The target is the carrier domain of aldehyde reductase lnaA from Aspergillus flavus.

Target sequence: DNEDSTRGKLANLWASILGVPVPASNDNADFFLLGATSMQASLLISRIQKTFNVQVSLLTLYDNSSLIRLAGILEERI

Starting nanobody, numbered sequentially along its chain: QVQLQESGGGLVQAGGSLRLSCAASGRTFSIFFMGWFRQAPGTEREFVAAIKWSDGTLYYADSVKGRFTISIDKAKNTVYLQMNSLKPEDTAVYYCAALVPISIFPLEKYWGQGTQVTVSS

All structures and changes in binding described here are computed predictions, and none has been observed in an experiment.

Problem: What does S30G, in the binder's CDR1, do to the starting design?

Solution: Predicted binding is about the same, so the starting design remains the current lead. Glycine removes a small polar side chain and frees the backbone, but neither version can be placed reliably on the target, so there are no contacts to compare.

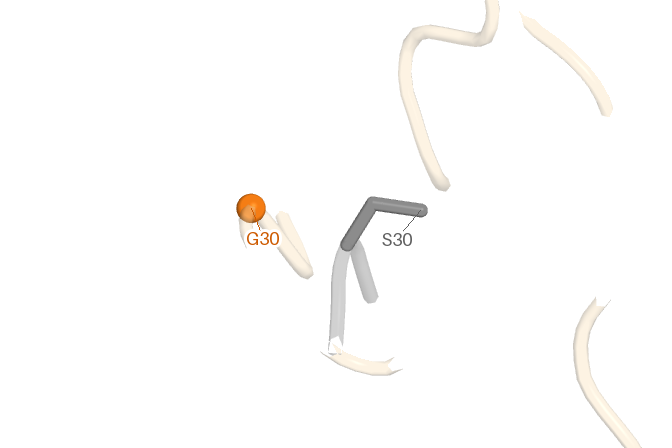
S30G is shown with the old side chain gray and the new orange; target residues, blue in close-ups, are too distant to appear here. The close-ups each come from a single predicted structure, whose polar contacts are dashed; the text goes by what most predictions agree on, which may be fewer bonds.

Problem: How does F32W/L99M, spanning CDR1 and CDR3, fare?

Solution: The variant is predicted to bind worse and is dropped. One substitution enlarges an aromatic ring, and the other replaces a branched side chain with a flexible one. The binding geometry stays uncertain, and the loss cannot be assigned to either alone.

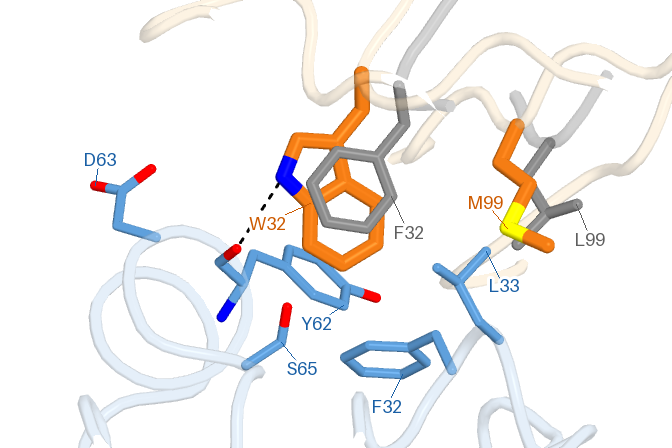
F32W/L99M is shown with target F32, L33, Y62, D63 and S65.

Problem: What follows from F105L in CDR3?

Solution: Predicted affinity is essentially unchanged, and F105 stays. Leucine keeps the position hydrophobic while giving up the ring. With no dependable model of either complex, the role of this side chain is unclear.

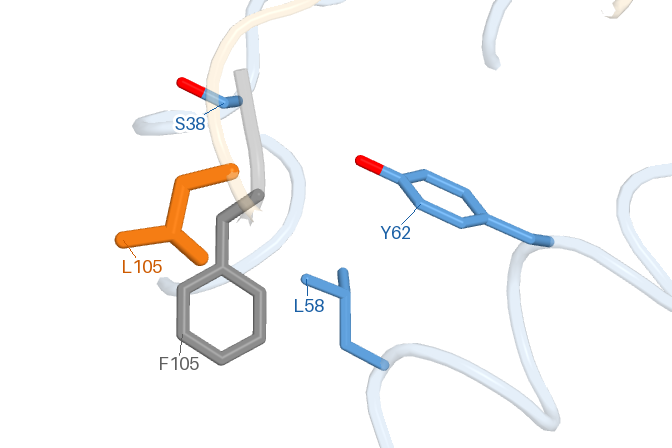
F105L is shown with target S38, L58 and Y62.

Problem: What is the effect of F33Y/P106S, in CDR1 and CDR3?

Solution: The pair brings a predicted loss and is set aside. Tyrosine adds a hydroxyl to the ring, while serine lifts proline's restraint on the backbone. The binder still has no settled position, so contacts cannot explain the result.

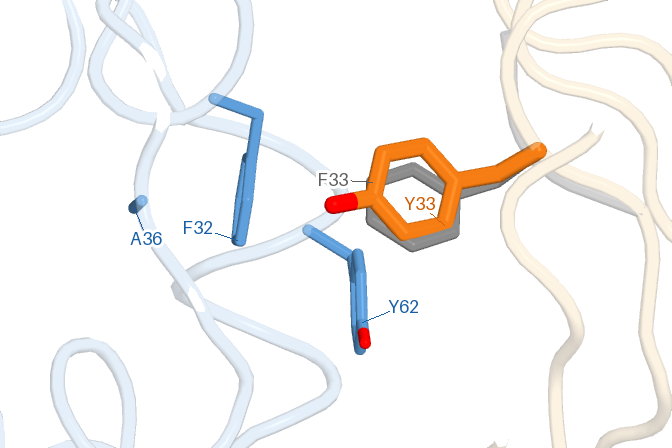
F33Y is shown with target F32, A36 and Y62, with the old binder laid onto the new pose.

Problem: How does F33Y in CDR1 behave on its own?

Solution: It is expected to be a weaker binder, so F33 is retained. The added hydroxyl is enough to cause a predicted loss without P106S. It may be poorly accommodated here, though the modelled complex is too uncertain to show why.

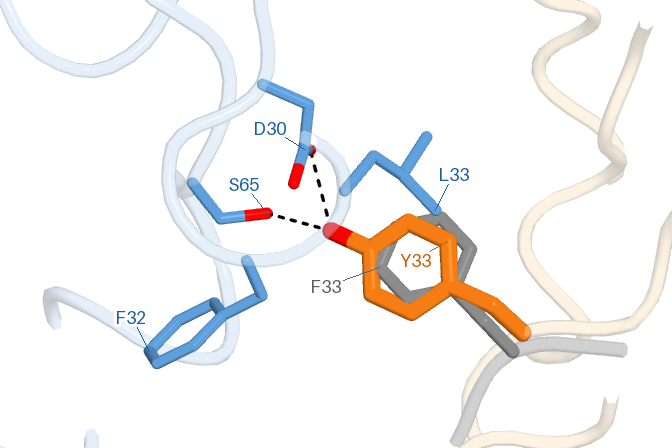
F33Y is shown with target D30, F32, L33 and S65.

Problem: What does L99I do in CDR3?

Solution: Predicted binding holds about level, and the current lead keeps L99. Isoleucine moves the branch point while preserving size and hydrophobicity, which may be why it is tolerated. Neither version yields trustworthy contacts.

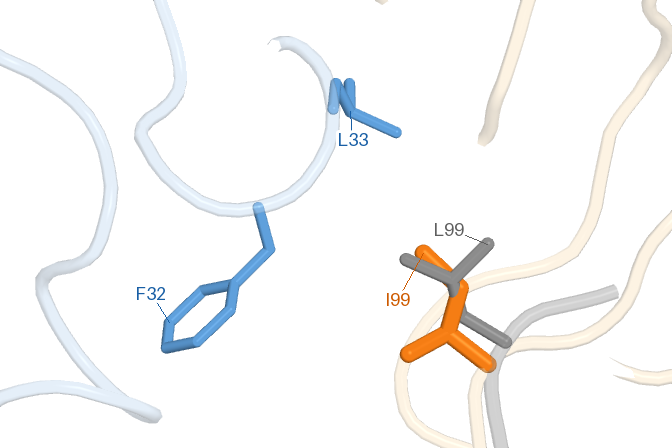
L99I is shown with target F32 and L33.

Problem: How does the binder respond to F32Q in CDR1?

Solution: Predicted affinity is lower, and the substitution is discarded. A flexible polar amide replaces the aromatic ring. This suggests that the ring is useful, although there is still no reliable placement to reveal its partner.

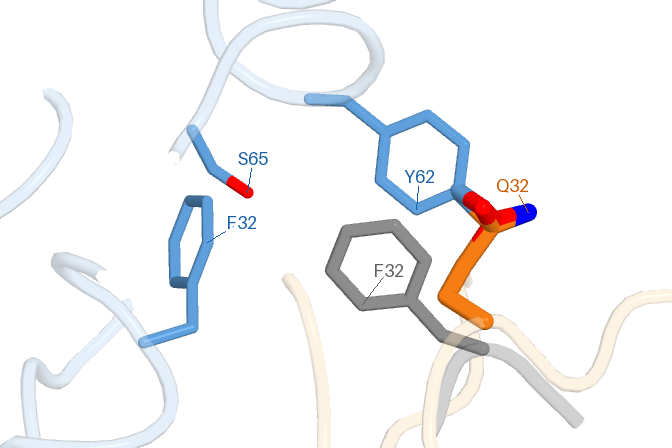
F32Q is shown with target F32, Y62 and S65.

Problem: What happens with P101F in CDR3?

Solution: The variant is predicted to bind far better and becomes the current lead. The proline version has no dependable placement, whereas this one takes up a defined position with binder F101 against target Y62. An aromatic ring suits the broad face of that helical tyrosine. Removing proline may also let CDR3 adopt a better-fitting shape.

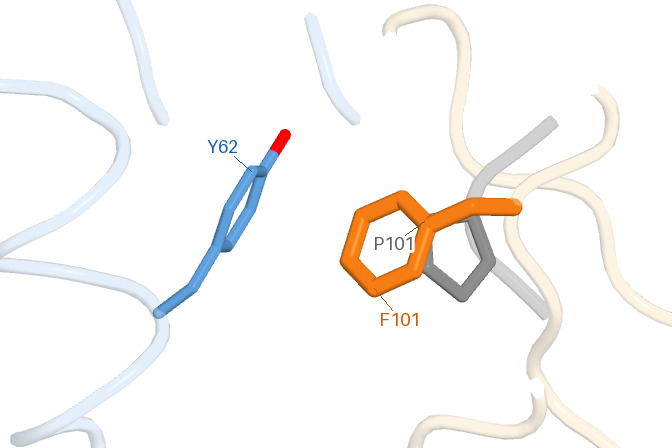
P101F is shown with target Y62.

Problem: What does K52Y/Y59S, in CDR2, do to the current lead?

Solution: It produces a large predicted loss and is dropped. In the current lead, binder K52 hydrogen-bonds to target S65 and to the backbone of target Y62 and D63. Binder Y59 rests against target N28, D30 and L33 and hydrogen-bonds to D30. The variant can no longer be placed reliably. Tyrosine probably cannot reproduce the bonds of lysine's amino group, and serine offers little surface, but this round does not separate the two effects.

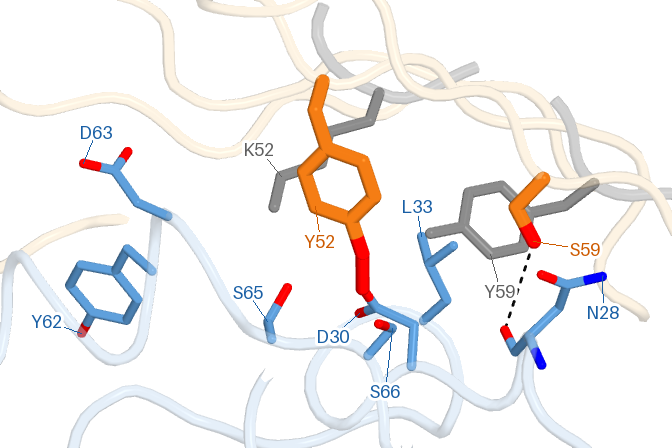
K52Y/Y59S is shown with target N28, D30, L33, Y62, D63, S65 and S66.

Problem: How does F32Y in CDR1 compare?

Solution: There is no appreciable predicted change, so the binder keeps F32. Both rings lie against target F32 and Y62, and tyrosine adds hydrogen bonds to target S65 and the backbone of Y62. Those bonds may only repay the cost of taking the hydroxyl out of water.

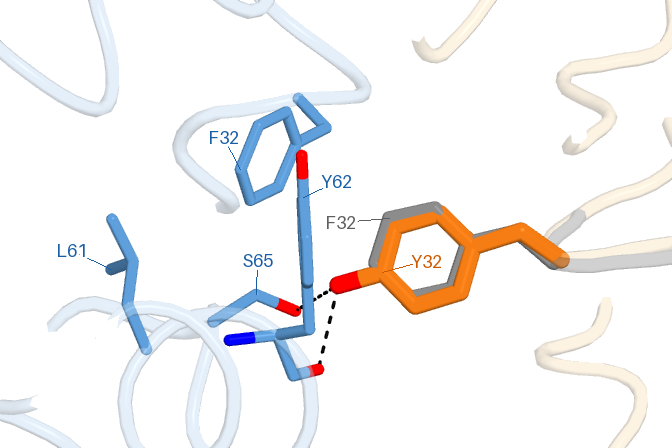
F32Y is shown with target F32, L61, Y62 and S65.

Problem: What comes of F101K in CDR3?

Solution: The substitution is predicted to diminish binding, and F101 stays. Lysine still touches target Y62, as phenylalanine does. A flexible chain with a charged tip is probably a poorer partner for that tyrosine than a flat, rigid ring.

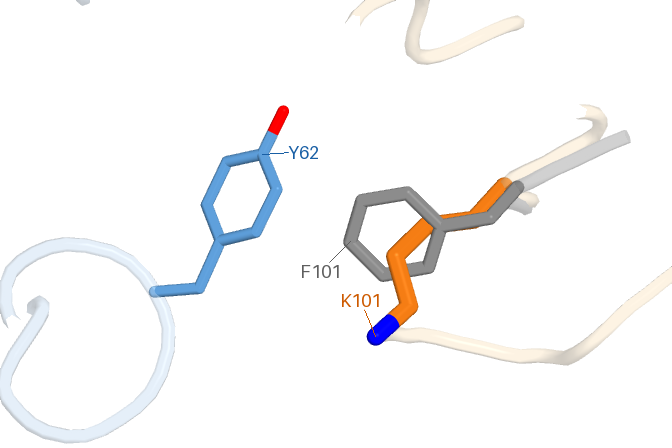
F101K is shown with target Y62.

Problem: What does F33S do in CDR1?

Solution: The variant is expected to be a much weaker binder and is set aside. Binder F33 covers target D30 and L33, and with serine the whole placement becomes uncertain. A small polar side chain probably cannot replace the ring's nonpolar contact with the target leucine.

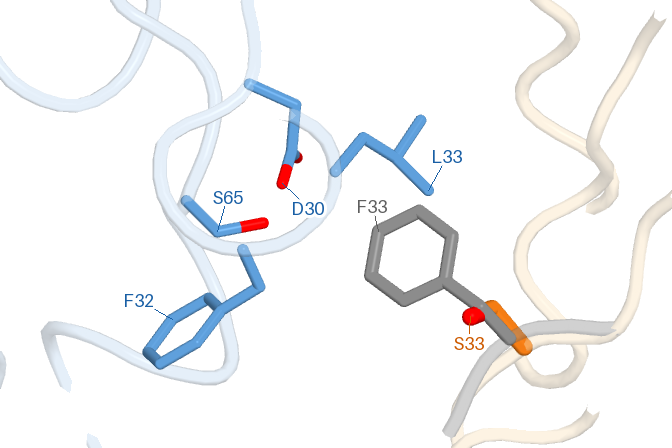
F33S is shown with target D30, F32, L33 and S65, with the variant laid onto the earlier design's pose.

Problem: How does Y59H in CDR2 fare?

Solution: Predicted affinity is higher, and Y59H joins P101F in the current lead. Histidine keeps tyrosine's contacts with target N28 and L33 but gives up both the packing and the hydrogen bond with target D30. The contacts alone do not explain the gain, though the smaller ring may fit more comfortably here.

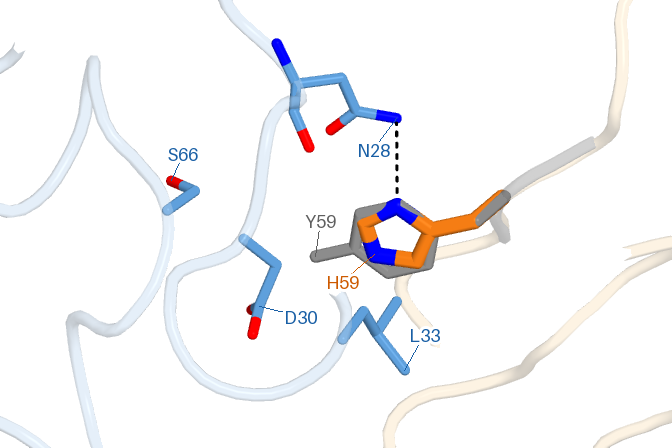
Y59H is shown with target N28, D30, L33 and S66.

Problem: What is the effect of F101W/L107P, both in CDR3?

Solution: The pair is predicted to bind far worse, and neither substitution is kept. Beforehand, binder F101 meets target Y62, while binder L107 lies against target F32 and uses its backbone to hydrogen-bond to target S38. Afterwards, no reliable arrangement remains. Proline restricts the backbone and has no amide hydrogen to donate, and tryptophan may be too bulky, so either could be responsible.

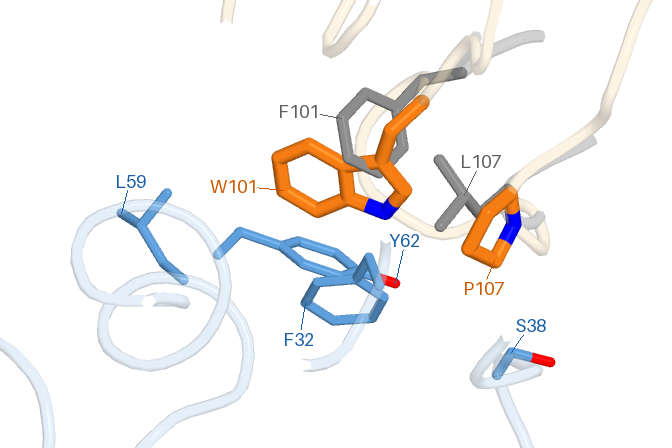
F101W/L107P is shown with target F32, S38, L59 and Y62.

Problem: What follows from P106L/K109R, both in CDR3?

Solution: The pair is predicted to boost binding, and both substitutions enter the current lead. Binder position 106 only grazes target S38, whether as proline or leucine. Binder K109 has no lasting contact, but R109 hydrogen-bonds to the backbone of target F32 and A36 and rests against G35. The backbone of binder F105 also gains a hydrogen bond to target S38.

Arginine's broad guanidinium group is well suited to bridging backbone carbonyls, while losing proline may let the neighbouring backbone adjust. Since the substitutions arrive together, neither can take sole credit.

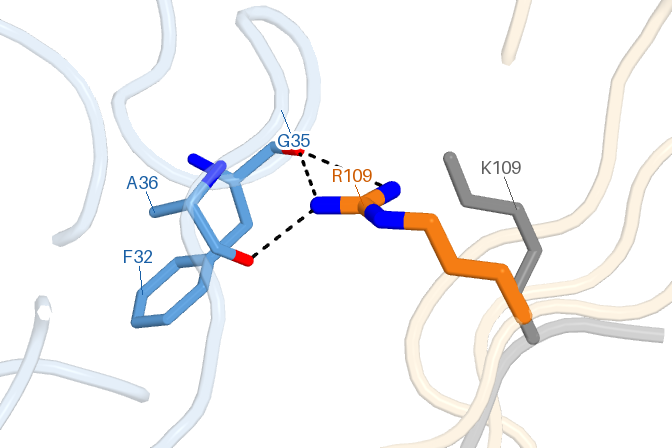
K109R is shown with target F32, G35 and A36.

Problem: How does the current lead respond to F32W/R109K, in CDR1 and CDR3?

Solution: Predicted affinity is much lower, and the variant is dropped. Tryptophan keeps phenylalanine's contacts with target F32 and Y62 and also reaches target S65, while binder K52 loses its hydrogen bond to that serine. Lysine at 109 retains none of arginine's contacts with target F32, G35 and A36. Crowding by the larger ring and loss of the arginine's bonds may both contribute.

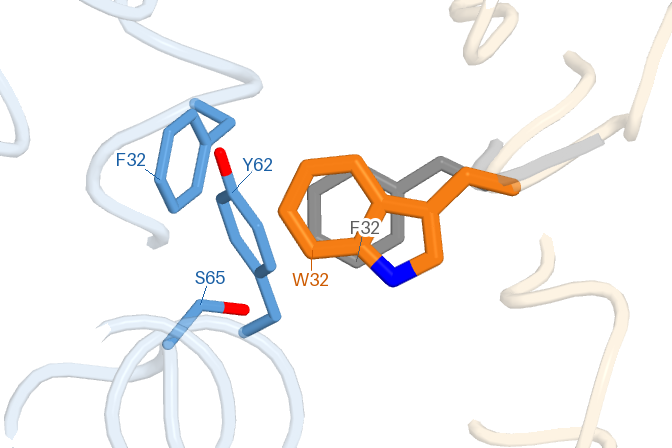
F32W is shown with target F32, Y62 and S65.

Problem: What happens with F33M/R109T, in CDR1 and CDR3?

Solution: The result is a large predicted loss, so the current lead stands. Methionine touches target D30 and L33 just as phenylalanine does. Threonine, however, loses arginine's hold on target F32, G35 and A36, and the bond from binder F105's backbone to target S38 disappears. The contacts point toward threonine being too short, although F33M may carry its own cost.

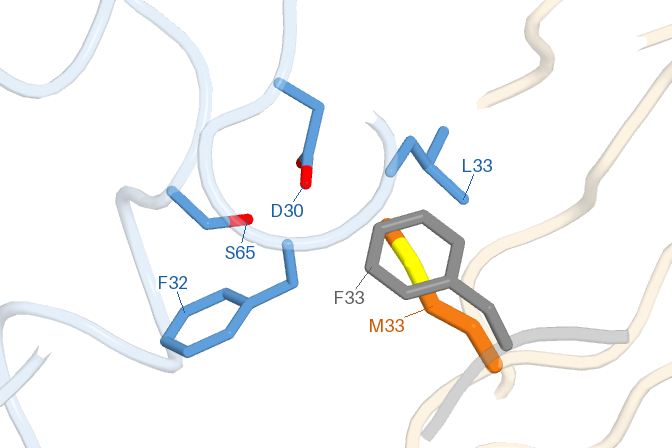
F33M is shown with target D30, F32, L33 and S65.

Problem: What does L99G do in CDR3?

Solution: The variant is predicted to bind far worse, and L99 is retained. Leucine sits against target F32, whereas glycine makes no stable contact. The effects also spread: binder F33 loses contact with target D30, and binder K52 gives up its bonds to the backbone of target Y62 and D63 while forming a salt bridge with D30. Leucine therefore seems to support the surrounding interface, and the new charge pair does not compensate for its removal.

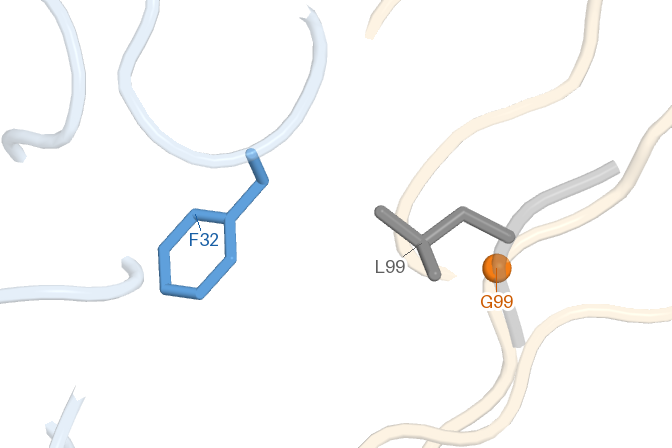
L99G is shown with target F32.

The best design overall carries Y59H/P101F/P106L/K109R. It is predicted to bind far better than the starting nanobody, and its interface is modelled with confidence.

Final sequence: QVQLQESGGGLVQAGGSLRLSCAASGRTFSIFFMGWFRQAPGTEREFVAAIKWSDGTLHYADSVKGRFTISIDKAKNTVYLQMNSLKPEDTAVYYCAALVFISIFLLERYWGQGTQVTVSS

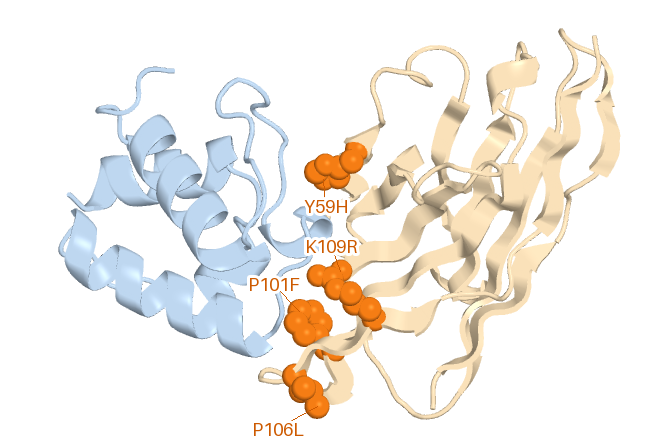
The final complex is shown with the target pale blue, the binder pale orange and the side chains that differ from the start as orange spheres.

Against this target, the predictions favor hydrophobic coverage of its helical residues F32, L33, L58 and Y62. Phenylalanine at binder position 101, facing target Y62, gives the clearest predicted gain and is preferred to proline or lysine. Binder F32 and L107 each span target F32 and Y62, and tyrosine serves about as well at binder position 32. Binder L99 adds aliphatic bulk against target F32, binder F33 and A50 cover target L33, and binder F105 meets target L58.

Around that patch, the predictions favor hydrogen bonds, many of them to the target's backbone. Lysine at binder position 52 reaches target Y62, D63 and S65. Arginine at 109, alongside leucine at 106, reaches target F32 and A36. Histidine is preferred to tyrosine at binder position 59 and bonds to the backbone of target N28 in the final design. The binder's own backbone also contributes, linking its L58 to target N28, its I104 to target Y62, and its F105 and L107 to target S38.

The predictions argue against small replacements such as F33S and L99G, and against the added polarity of F32Q, F33Y and F101K. They also disfavor the tested combinations that contain F32W or L107P or that replace K52 or R109, although those effects are not isolated. An extra hydrogen bond or salt bridge does not by itself ensure a predicted gain, so it is best sought with the hydrophobic contacts left intact.